Q: Which surface does this antibody Fv cover on its target, a phage related protein from Hyphomicrobiales?

Target sequence, possibly a single domain: MLKIAHLLKIIDAYRIATGLTDSSVSTYVFNSGKRICNLRKGRGIEVKTFNHAFYWFSDHWPEGVQWPSDIPRPSLKEESVPLSTKALKQQHQQPGRVYGTDSRTN

Starting Fv: VH: QVQLVQSGAEVKKPGSSVKVSCKASGGRLYKSIISWVRQAPGQGLEWMGGIFPMHGTTNYAQKFQGRVTITADESTSTAYMELSSLRSEDTAVYYCARLIVLGPYQKFLYVWGQGTMVTVSS VL: QSVLTQPPSVSGAPGQRVTISCTGGNSYIGAGYYVHWYQQLPGAAPKLLIYGNSNRASGVPDRFSGSQSGTSASLAITGLQADDEADYYCQSAGSSGMGLFFGGGTQLTVL

Modelled complex:
Amino acid sequence: MLKIAHLLKIIDAYRIATGLTDSSVSTYVFNSGKRICNLRKGRGIEVKTFNHAFYWFSDHWPEGVQWPSDIPRPSLKEESVPLSTKALKQQHQQPGRVYGTDSRTN
Amino acid sequence: QVQLVQSGAEVKKPGSSVKVSCKASGGRLYKSIISWVRQAPGQGLEWMGGIFPMHGTTNYAQKFQGRVTITADESTSTAYMELSSLRSEDTAVYYCARLIVLGPYQKFLYVWGQGTMVTVSS
Amino acid sequence: QSVLTQPPSVSGAPGQRVTISCTGGNSYIGAGYYVHWYQQLPGAAPKLLIYGNSNRASGVPDRFSGSQSGTSASLAITGLQADDEADYYCQSAGSSGMGLFFGGGTQLTVL
Repeated sequence: MLKIAHLLKIIDAYRIATGLTDSSVSTYVFNSGKRICNLRKGRGIEVKTFNHAFYWFSDHWPEGVQWPSDIPRPSLKEESVPLSTKALKQQHQQPGRVYGTDSRTN
Repeated sequence: QVQLVQSGAEVKKPGSSVKVSCKASGGRLYKSIISWVRQAPGQGLEWMGGIFPMHGTTNYAQKFQGRVTITADESTSTAYMELSSLRSEDTAVYYCARLIVLGPYQKFLYVWGQGTMVTVSS
Repeated sequence: QSVLTQPPSVSGAPGQRVTISCTGGNSYIGAGYYVHWYQQLPGAAPKLLIYGNSNRASGVPDRFSGSQSGTSASLAITGLQADDEADYYCQSAGSSGMGLFFGGGTQLTVL
């Protein structure tokens, strides 16, 4: 099962390659510059938004940059319907939240 | 494998600007991190900056901050490097190359453009 | 001053072994930064030879090898050939995002 610590590891790898700040990445992924900072402080996130972030990074991942090898990468094909949109609607009648441990790796 | 094809040689006067293009052949630049490196005659390689075209995000070497502008055009799969306020010491071959990142301590350039000679003379 | 220091030149006879050093100190190579090597033939763009200290790029013959120890990395060329005459650059990741540091380059002459 994916955890907030896995998402933070993906965010860190994205920032290492691009030189972006947490605030900038947060704005691109969540339309809010504070989401990643809040996740690092241990704030929760809605399950739908959490799952969307993994697909967002997979879809926007720079070529030639190593995806963290211990984290499954969502499979995206141009002719495929993204699993997350359809599967999330079928699995969720109401939003849930995901809470992570406050682990900081720099 | 994507190839990078650069614009032709240019001769410029001091105080002017030059804009060098770097076009992806056989693919798109949209998800590629493109670096710009220059080499003055008889000198070594010098990193100038780079771009991730998807966001238009740039990093510049401190030496060139304020004089270099790196952009990309998604519709033409072309990156550009513009250097302003040219001086004779800006005479160099300018290269674009694709960045590979395997970790925070492992970043390198794999696919290089052929280079663009820019000569700055009065 | 360059973060990565290379000798300005080295030379060798055909068939011999030469080494090219790249010294980066405790803050870079000594702190675990990887060294990558490029060959630049006369009039050509640089070409990746070695990445990650010791991994050969595709198509690079096994007589080219890389190693790292302490604060230094080394490129070794065995069975030296006339067409190995080129400039060789070491390179590491820079301190920020997309940033890169190059060594000053080493001119290899084949006598």

A: It covers two stretches that each run from helix into loop, roughly Tyr14 to Leu20 and Trp56 to Gln66, along with Tyr28. Binder residues are marked HC (heavy chain) or LC (light chain), unmarked residues are the target's, and numbering is sequential along each chain. All structures and binding changes here are computed, not measured. Each mutant is compared with the template, the best design so far.

Q: What does HC S32N do in CDR-H1?

A: It is predicted to be deleterious. The serine hydrogen-bonds to Glu63, whereas asparagine only rests against it, and HC Lys31 stops packing there. The short hydroxyl probably suits this acidic residue better.

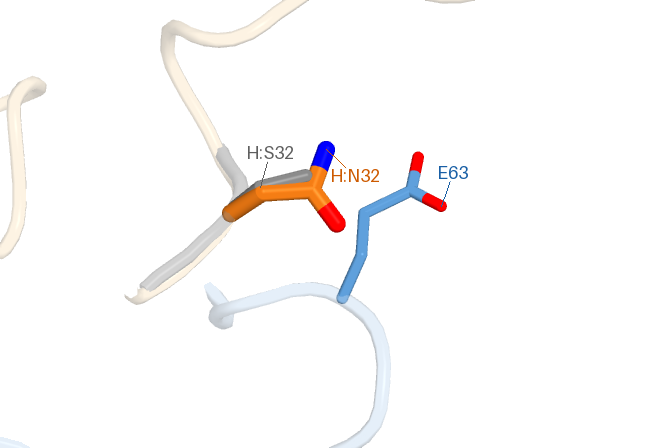
HC S32N beside Glu63, with the old side chain gray, the new one orange and target residues blue. In every panel, a dashed line is a polar contact in that particular model; only those that persist from model to model count as bonds in the text.

Q: And HC V101E, in CDR-H3?

A: It is predicted to destabilize the complex severely. Valine sits against Ala17 and Val65 while its backbone hydrogen-bonds to Gly64 and Gln66. With glutamate the model finds no reliable arrangement, plausibly because a charge is costly in this nonpolar spot.

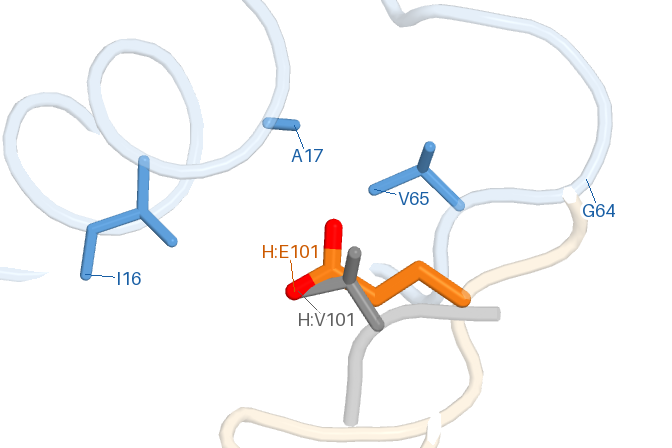
HC V101E with Ile16, Ala17, Gly64 and Val65.

Q: What about HC L99V, in the same loop?

A: It is predicted to be neutral, so the template stays. Leucine only grazes Glu63, and valine grazes Glu63 and Gly64. HC His55 gains contact with Leu20, without evident benefit.

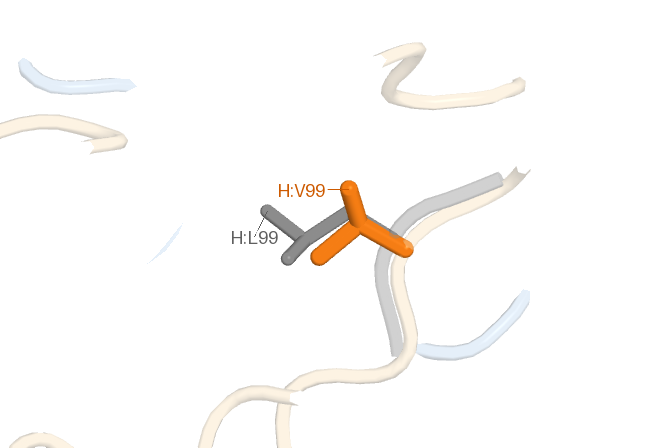
HC L99V, with no target residue close enough to draw.

Q: How do HC T57D in CDR-H2 and HC P104I in CDR-H3 fare together?

A: The mutant scores far below the template. Aspartate keeps threonine's contact with Leu20 and adds packing and a hydrogen bond to Tyr28, though HC His55 stops packing against Tyr14. Isoleucine touches Ile16 as proline does. The added charge or the loss of proline's rigidity could be responsible, but neither is isolated.

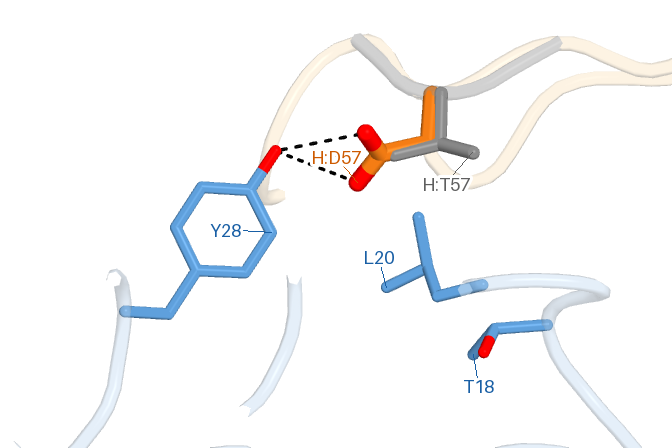
HC T57D with Thr18, Leu20 and Tyr28.

Q: What happens with HC I100S, in CDR-H3?

A: Predicted binding is about unchanged. Isoleucine lies against Gly64, serine merely brushes it, and HC Ile33 picks up Thr18. Hydrophobic bulk seems dispensable here.

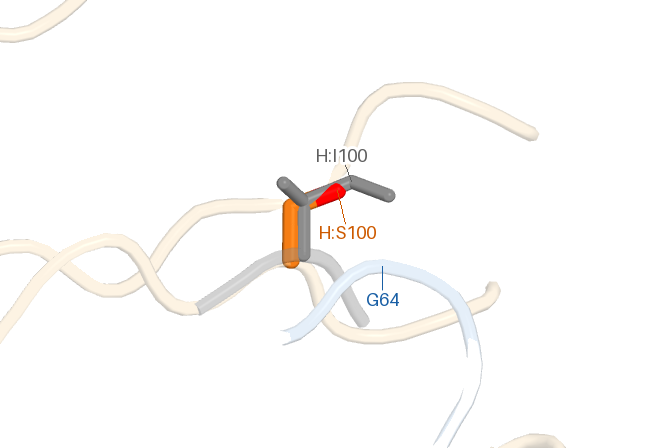
HC I100S beside Gly64.

Q: And HC K31R, in CDR-H1?

A: The mutant is predicted to bind worse. Both residues hydrogen-bond to the Asp59 backbone, pair backbone to backbone with Glu63 and lean on it, so the contacts do not explain the drop.

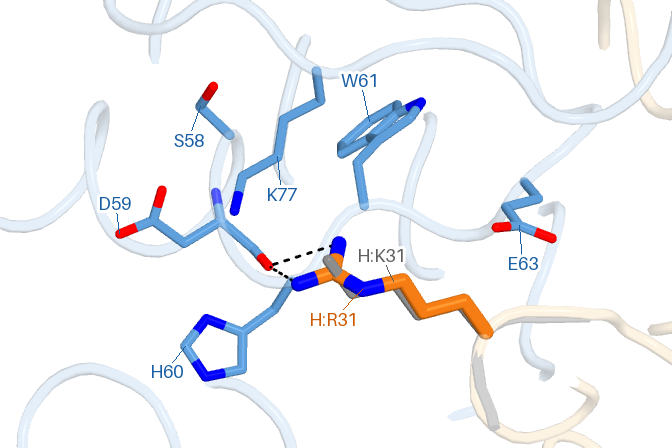
HC K31R with Ser58, Asp59, His60, Trp61, Glu63 and Lys77, the old binder overlaid on the new pose.

Q: What does LC S96I do in CDR-L3?

A: It is predicted to be beneficial, and the mutant becomes the template. Serine has no consistent contact, while isoleucine reaches Ile16. Backbone hydrogen bonds form between LC Gly97 and Ile16, and HC Asn59 bonds to the Thr18 backbone. Covering the nonpolar Ile16 probably helps settle this edge of the interface.

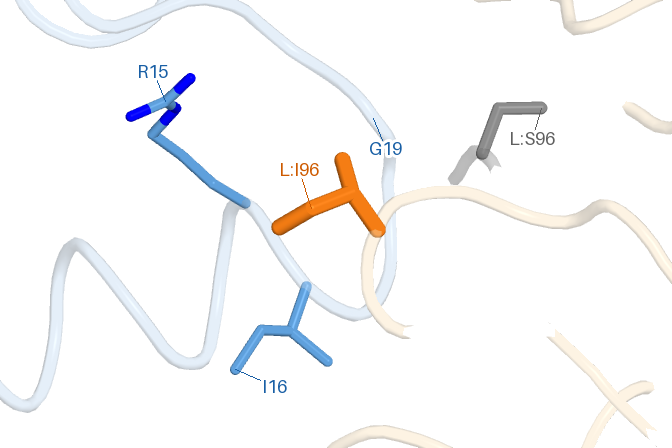
LC S96I with Arg15, Ile16 and Gly19, the old binder overlaid on the new pose.

Q: What about HC K107G, in CDR-H3?

A: The mutant is far less likely to bind, by the model. Lysine donates a hydrogen bond to the Ile16 backbone, which glycine cannot replace. LC Ser95 bonds there instead, but LC Ile96 leaves Ile16, and HC Asn59 and LC Met98 leave Thr18. The lysine appears to support its neighbors' contacts too.

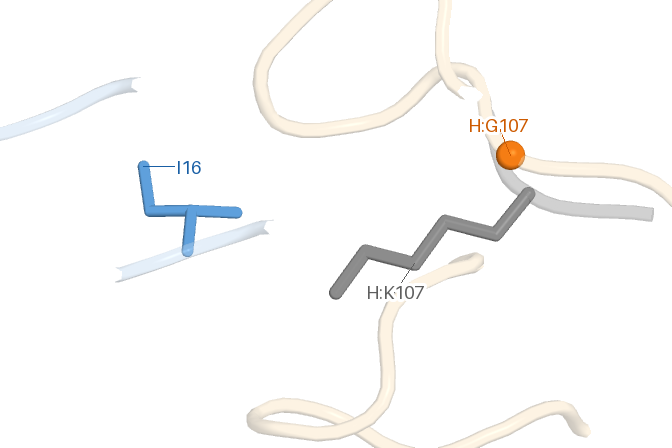
HC K107G beside Ile16.

Q: And HC N59Y, in CDR-H2?

A: It is predicted to be strongly deleterious. Asparagine bonds to the Thr18 backbone; tyrosine bonds to the backbones of Thr18, Gly19 and Leu20 and lies against Thr18 and Gly19. However, LC Ile96 loses Ile16, and HC His55 trades packing on Tyr14 for Leu20. The large ring may gain its contacts by disturbing the wider fit.

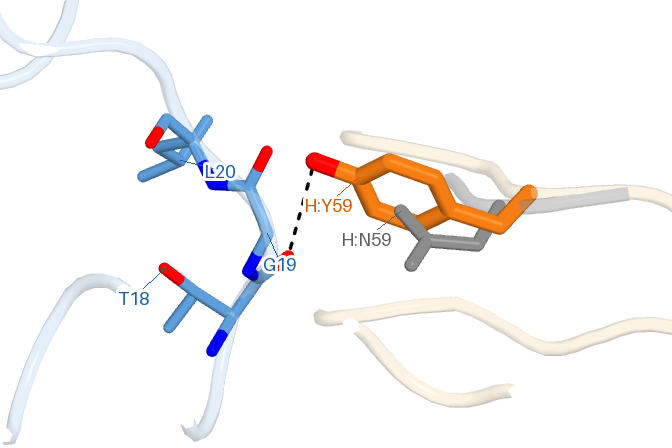
HC N59Y with Thr18, Gly19 and Leu20.

Q: How does HC T57V fare alongside HC V101M?

A: The pair is predicted to destabilize the complex greatly. The original residues touch Leu20 and the Ala17/Val65 patch, respectively, but the mutant has no dependable placement. Methionine may be too long for that patch, though the two effects cannot be separated.

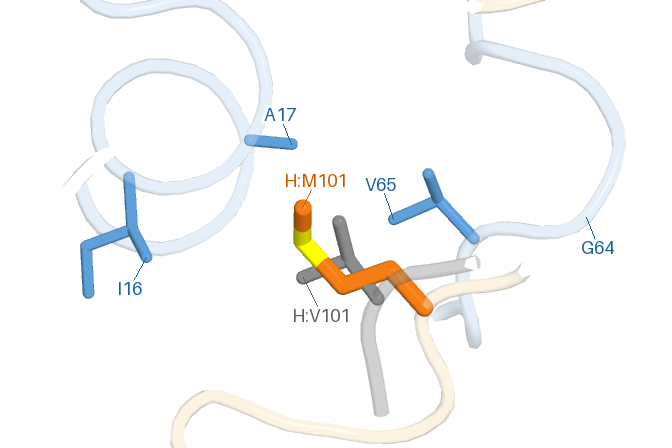
HC V101M with Ile16, Ala17, Gly64 and Val65.

Q: What about HC T57A alone?

A: It scores level with the template. Alanine still touches Leu20, although HC His55 no longer packs against Tyr14. Threonine's hydroxyl apparently contributes little.

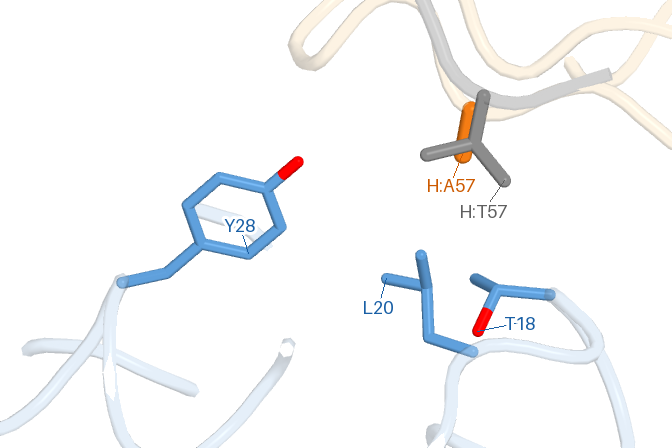
HC T57A with Thr18, Leu20 and Tyr28.

Q: And HC M54F in CDR-H2 with LC G97S in CDR-L3?

A: This mutant is predicted to bind much worse. Phenylalanine meets His60 as methionine does. Serine replaces glycine's backbone pairing with Ile16 by hydrogen bonds to the backbones of Ile16, Ala17 and Gly19. Meanwhile HC Lys107 loses its bond to Ile16, LC Ile96 its packing there, and HC Asn59 its bond to Thr18. Serine may displace these partners, but phenylalanine could also contribute.

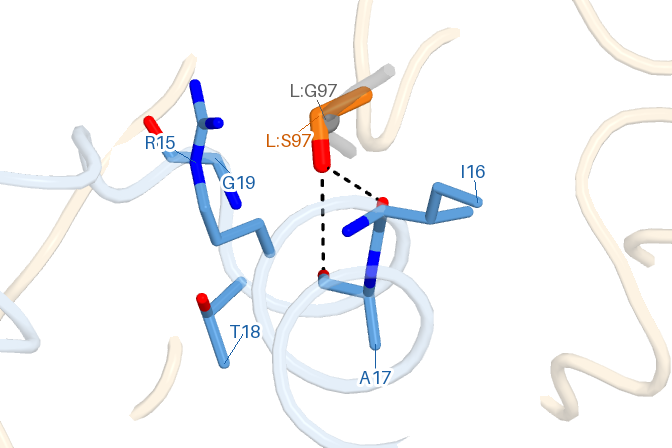
LC G97S with Arg15, Ile16, Ala17, Thr18 and Gly19.

Q: What do HC G103V in CDR-H3 and LC M98F in CDR-L3 do?

A: Together they score below the template. Valine loses glycine's faint contact with Ile16, while phenylalanine keeps methionine's contact with Thr18. HC Asn59 loses its Thr18 bond, and HC His55 gains Leu20. Either bulkier residue might strain its loop.

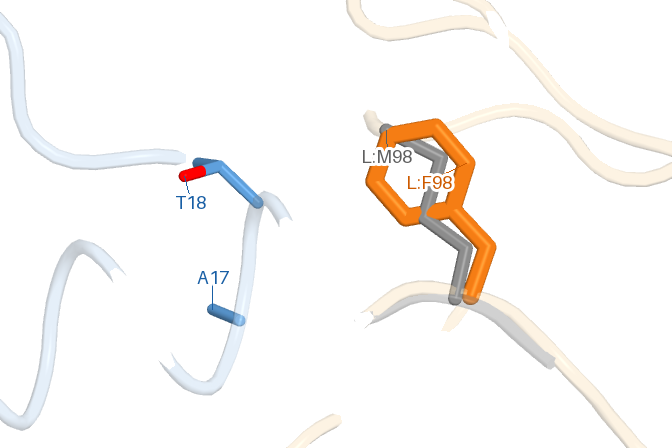
LC M98F with Ala17 and Thr18.

Q: What about HC I33L in CDR-H1 with LC N55E in CDR-L2?

A: The pair is predicted to stabilize the complex, and both are carried forward. Leucine touches Ala17 and Pro62 like isoleucine, and LC position 55 has no lasting target contact either way. HC Asn59 and LC Met98 both lose Thr18. The contacts do not explain the gain, and neither mutation can be credited alone.

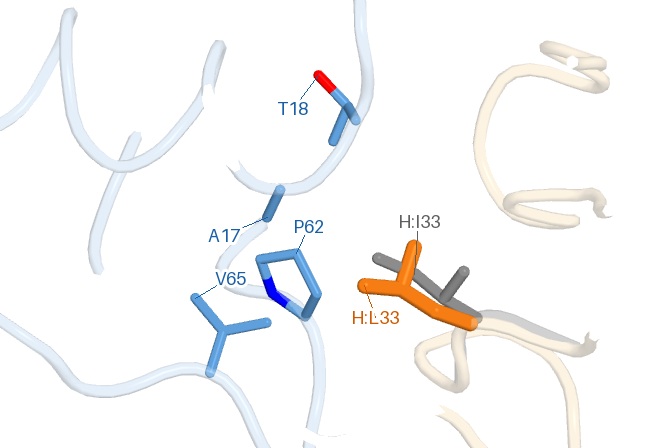
HC I33L with Ala17, Thr18, Pro62 and Val65.

Q: And HC L33R, at that same position?

A: It is predicted to be severely deleterious. Leucine fits against Ala17 and Pro62, whereas arginine leaves the model unable to place the binder with confidence. A long, charged side chain probably cannot be accommodated on this nonpolar surface.

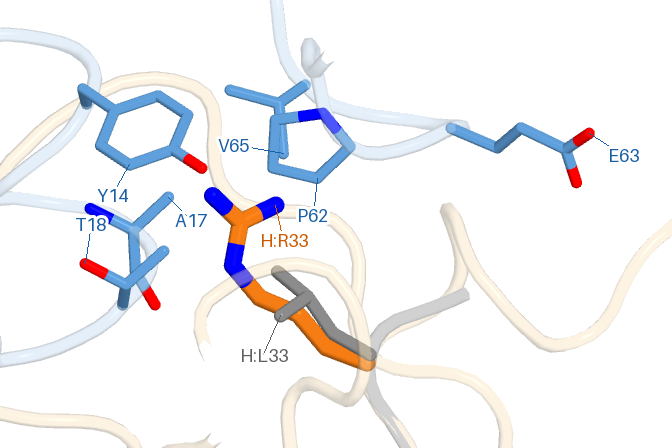
HC L33R overlaid on the earlier pose, with Tyr14, Ala17, Thr18, Pro62, Glu63 and Val65.

Q: How does LC I96M fare?

A: It is predicted to be neutral, and isoleucine stays. Methionine retains the Ile16 contact and also reaches Arg15. Either hydrophobic side chain seems able to cover Ile16.

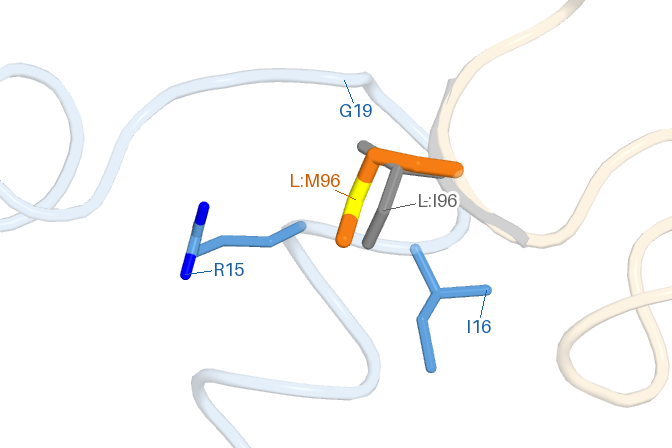
LC I96M with Arg15, Ile16 and Gly19.

Q: What happens with HC V101A?

A: The mutant scores far below the template. Alanine preserves the backbone bonds to Gly64 and Gln66 and still touches Val65, but no longer reaches Ala17. With the glutamate result, this suggests that the site needs nonpolar bulk as well as backbone pairing.

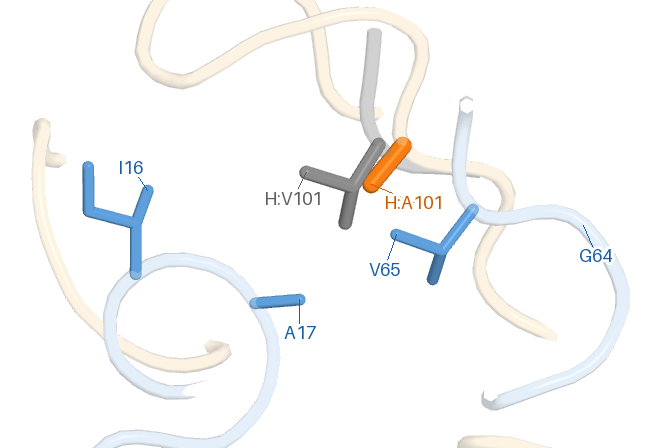
HC V101A with Ile16, Ala17, Gly64 and Val65.

Q: And HC T57N?

A: It is predicted to bind better and is kept. Asparagine retains the Leu20 contact and adds a hydrogen bond to the Thr18 backbone, while HC His55 stops packing against Tyr14. The neutral amide probably helps by supplying a donor that alanine and aspartate side chains lack.

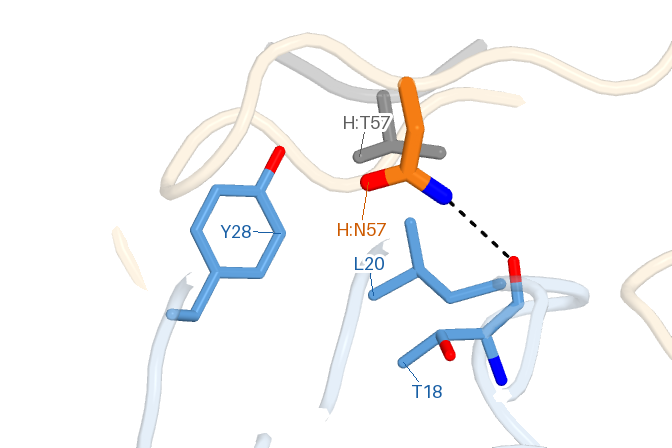
HC T57N with Thr18, Leu20 and Tyr28.

Q: Which design is best overall?

A: The one combining HC I33L, HC T57N, LC N55E and LC S96I. It is predicted to bind far better than the start, with a confidently modelled interface.

Final Fv: VH: QVQLVQSGAEVKKPGSSVKVSCKASGGRLYKSLISWVRQAPGQGLEWMGGIFPMHGNTNYAQKFQGRVTITADESTSTAYMELSSLRSEDTAVYYCARLIVLGPYQKFLYVWGQGTMVTVSS VL: QSVLTQPPSVSGAPGQRVTISCTGGNSYIGAGYYVHWYQQLPGAAPKLLIYGNSERASGVPDRFSGSQSGTSASLAITGLQADDEADYYCQSAGSIGMGLFFGGGTQLTVL

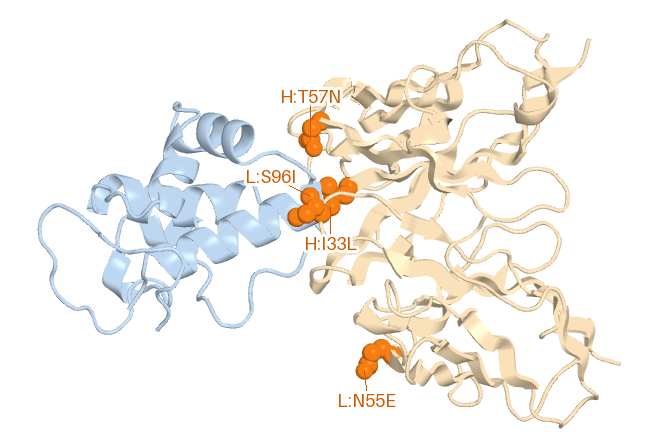
The final complex, with the target pale blue, the binder pale orange and side chains differing from the start as orange spheres.

Q: What does this target want from a binder?

A: The predictions favor well-fitted nonpolar side chains around Ala17, Pro62 and Val65: valine at HC 101, whose backbone pairs with Gly64 and Gln66, and leucine or isoleucine at HC 33. Ile16 favors a hydrophobic cover from isoleucine or methionine at LC 96.

Exposed target backbone favors hydrogen bonds from HC Lys107 and LC Gly97 to Ile16, HC Asn57 to Thr18, and HC Lys31 to Asp59 and Glu63. HC Phe52, HC Met54 and HC His55 complete the surface against Thr18 and Pro62, His60, and the target's aromatic residues, respectively.

The predictions disfavor charge at HC 33 or HC 101, shrinking HC 101 or HC 107, and enlarging HC 31, HC 32 or HC 59. Extra hydrogen bonds offer no assured gain, especially when the contacts around Ile16 are lost.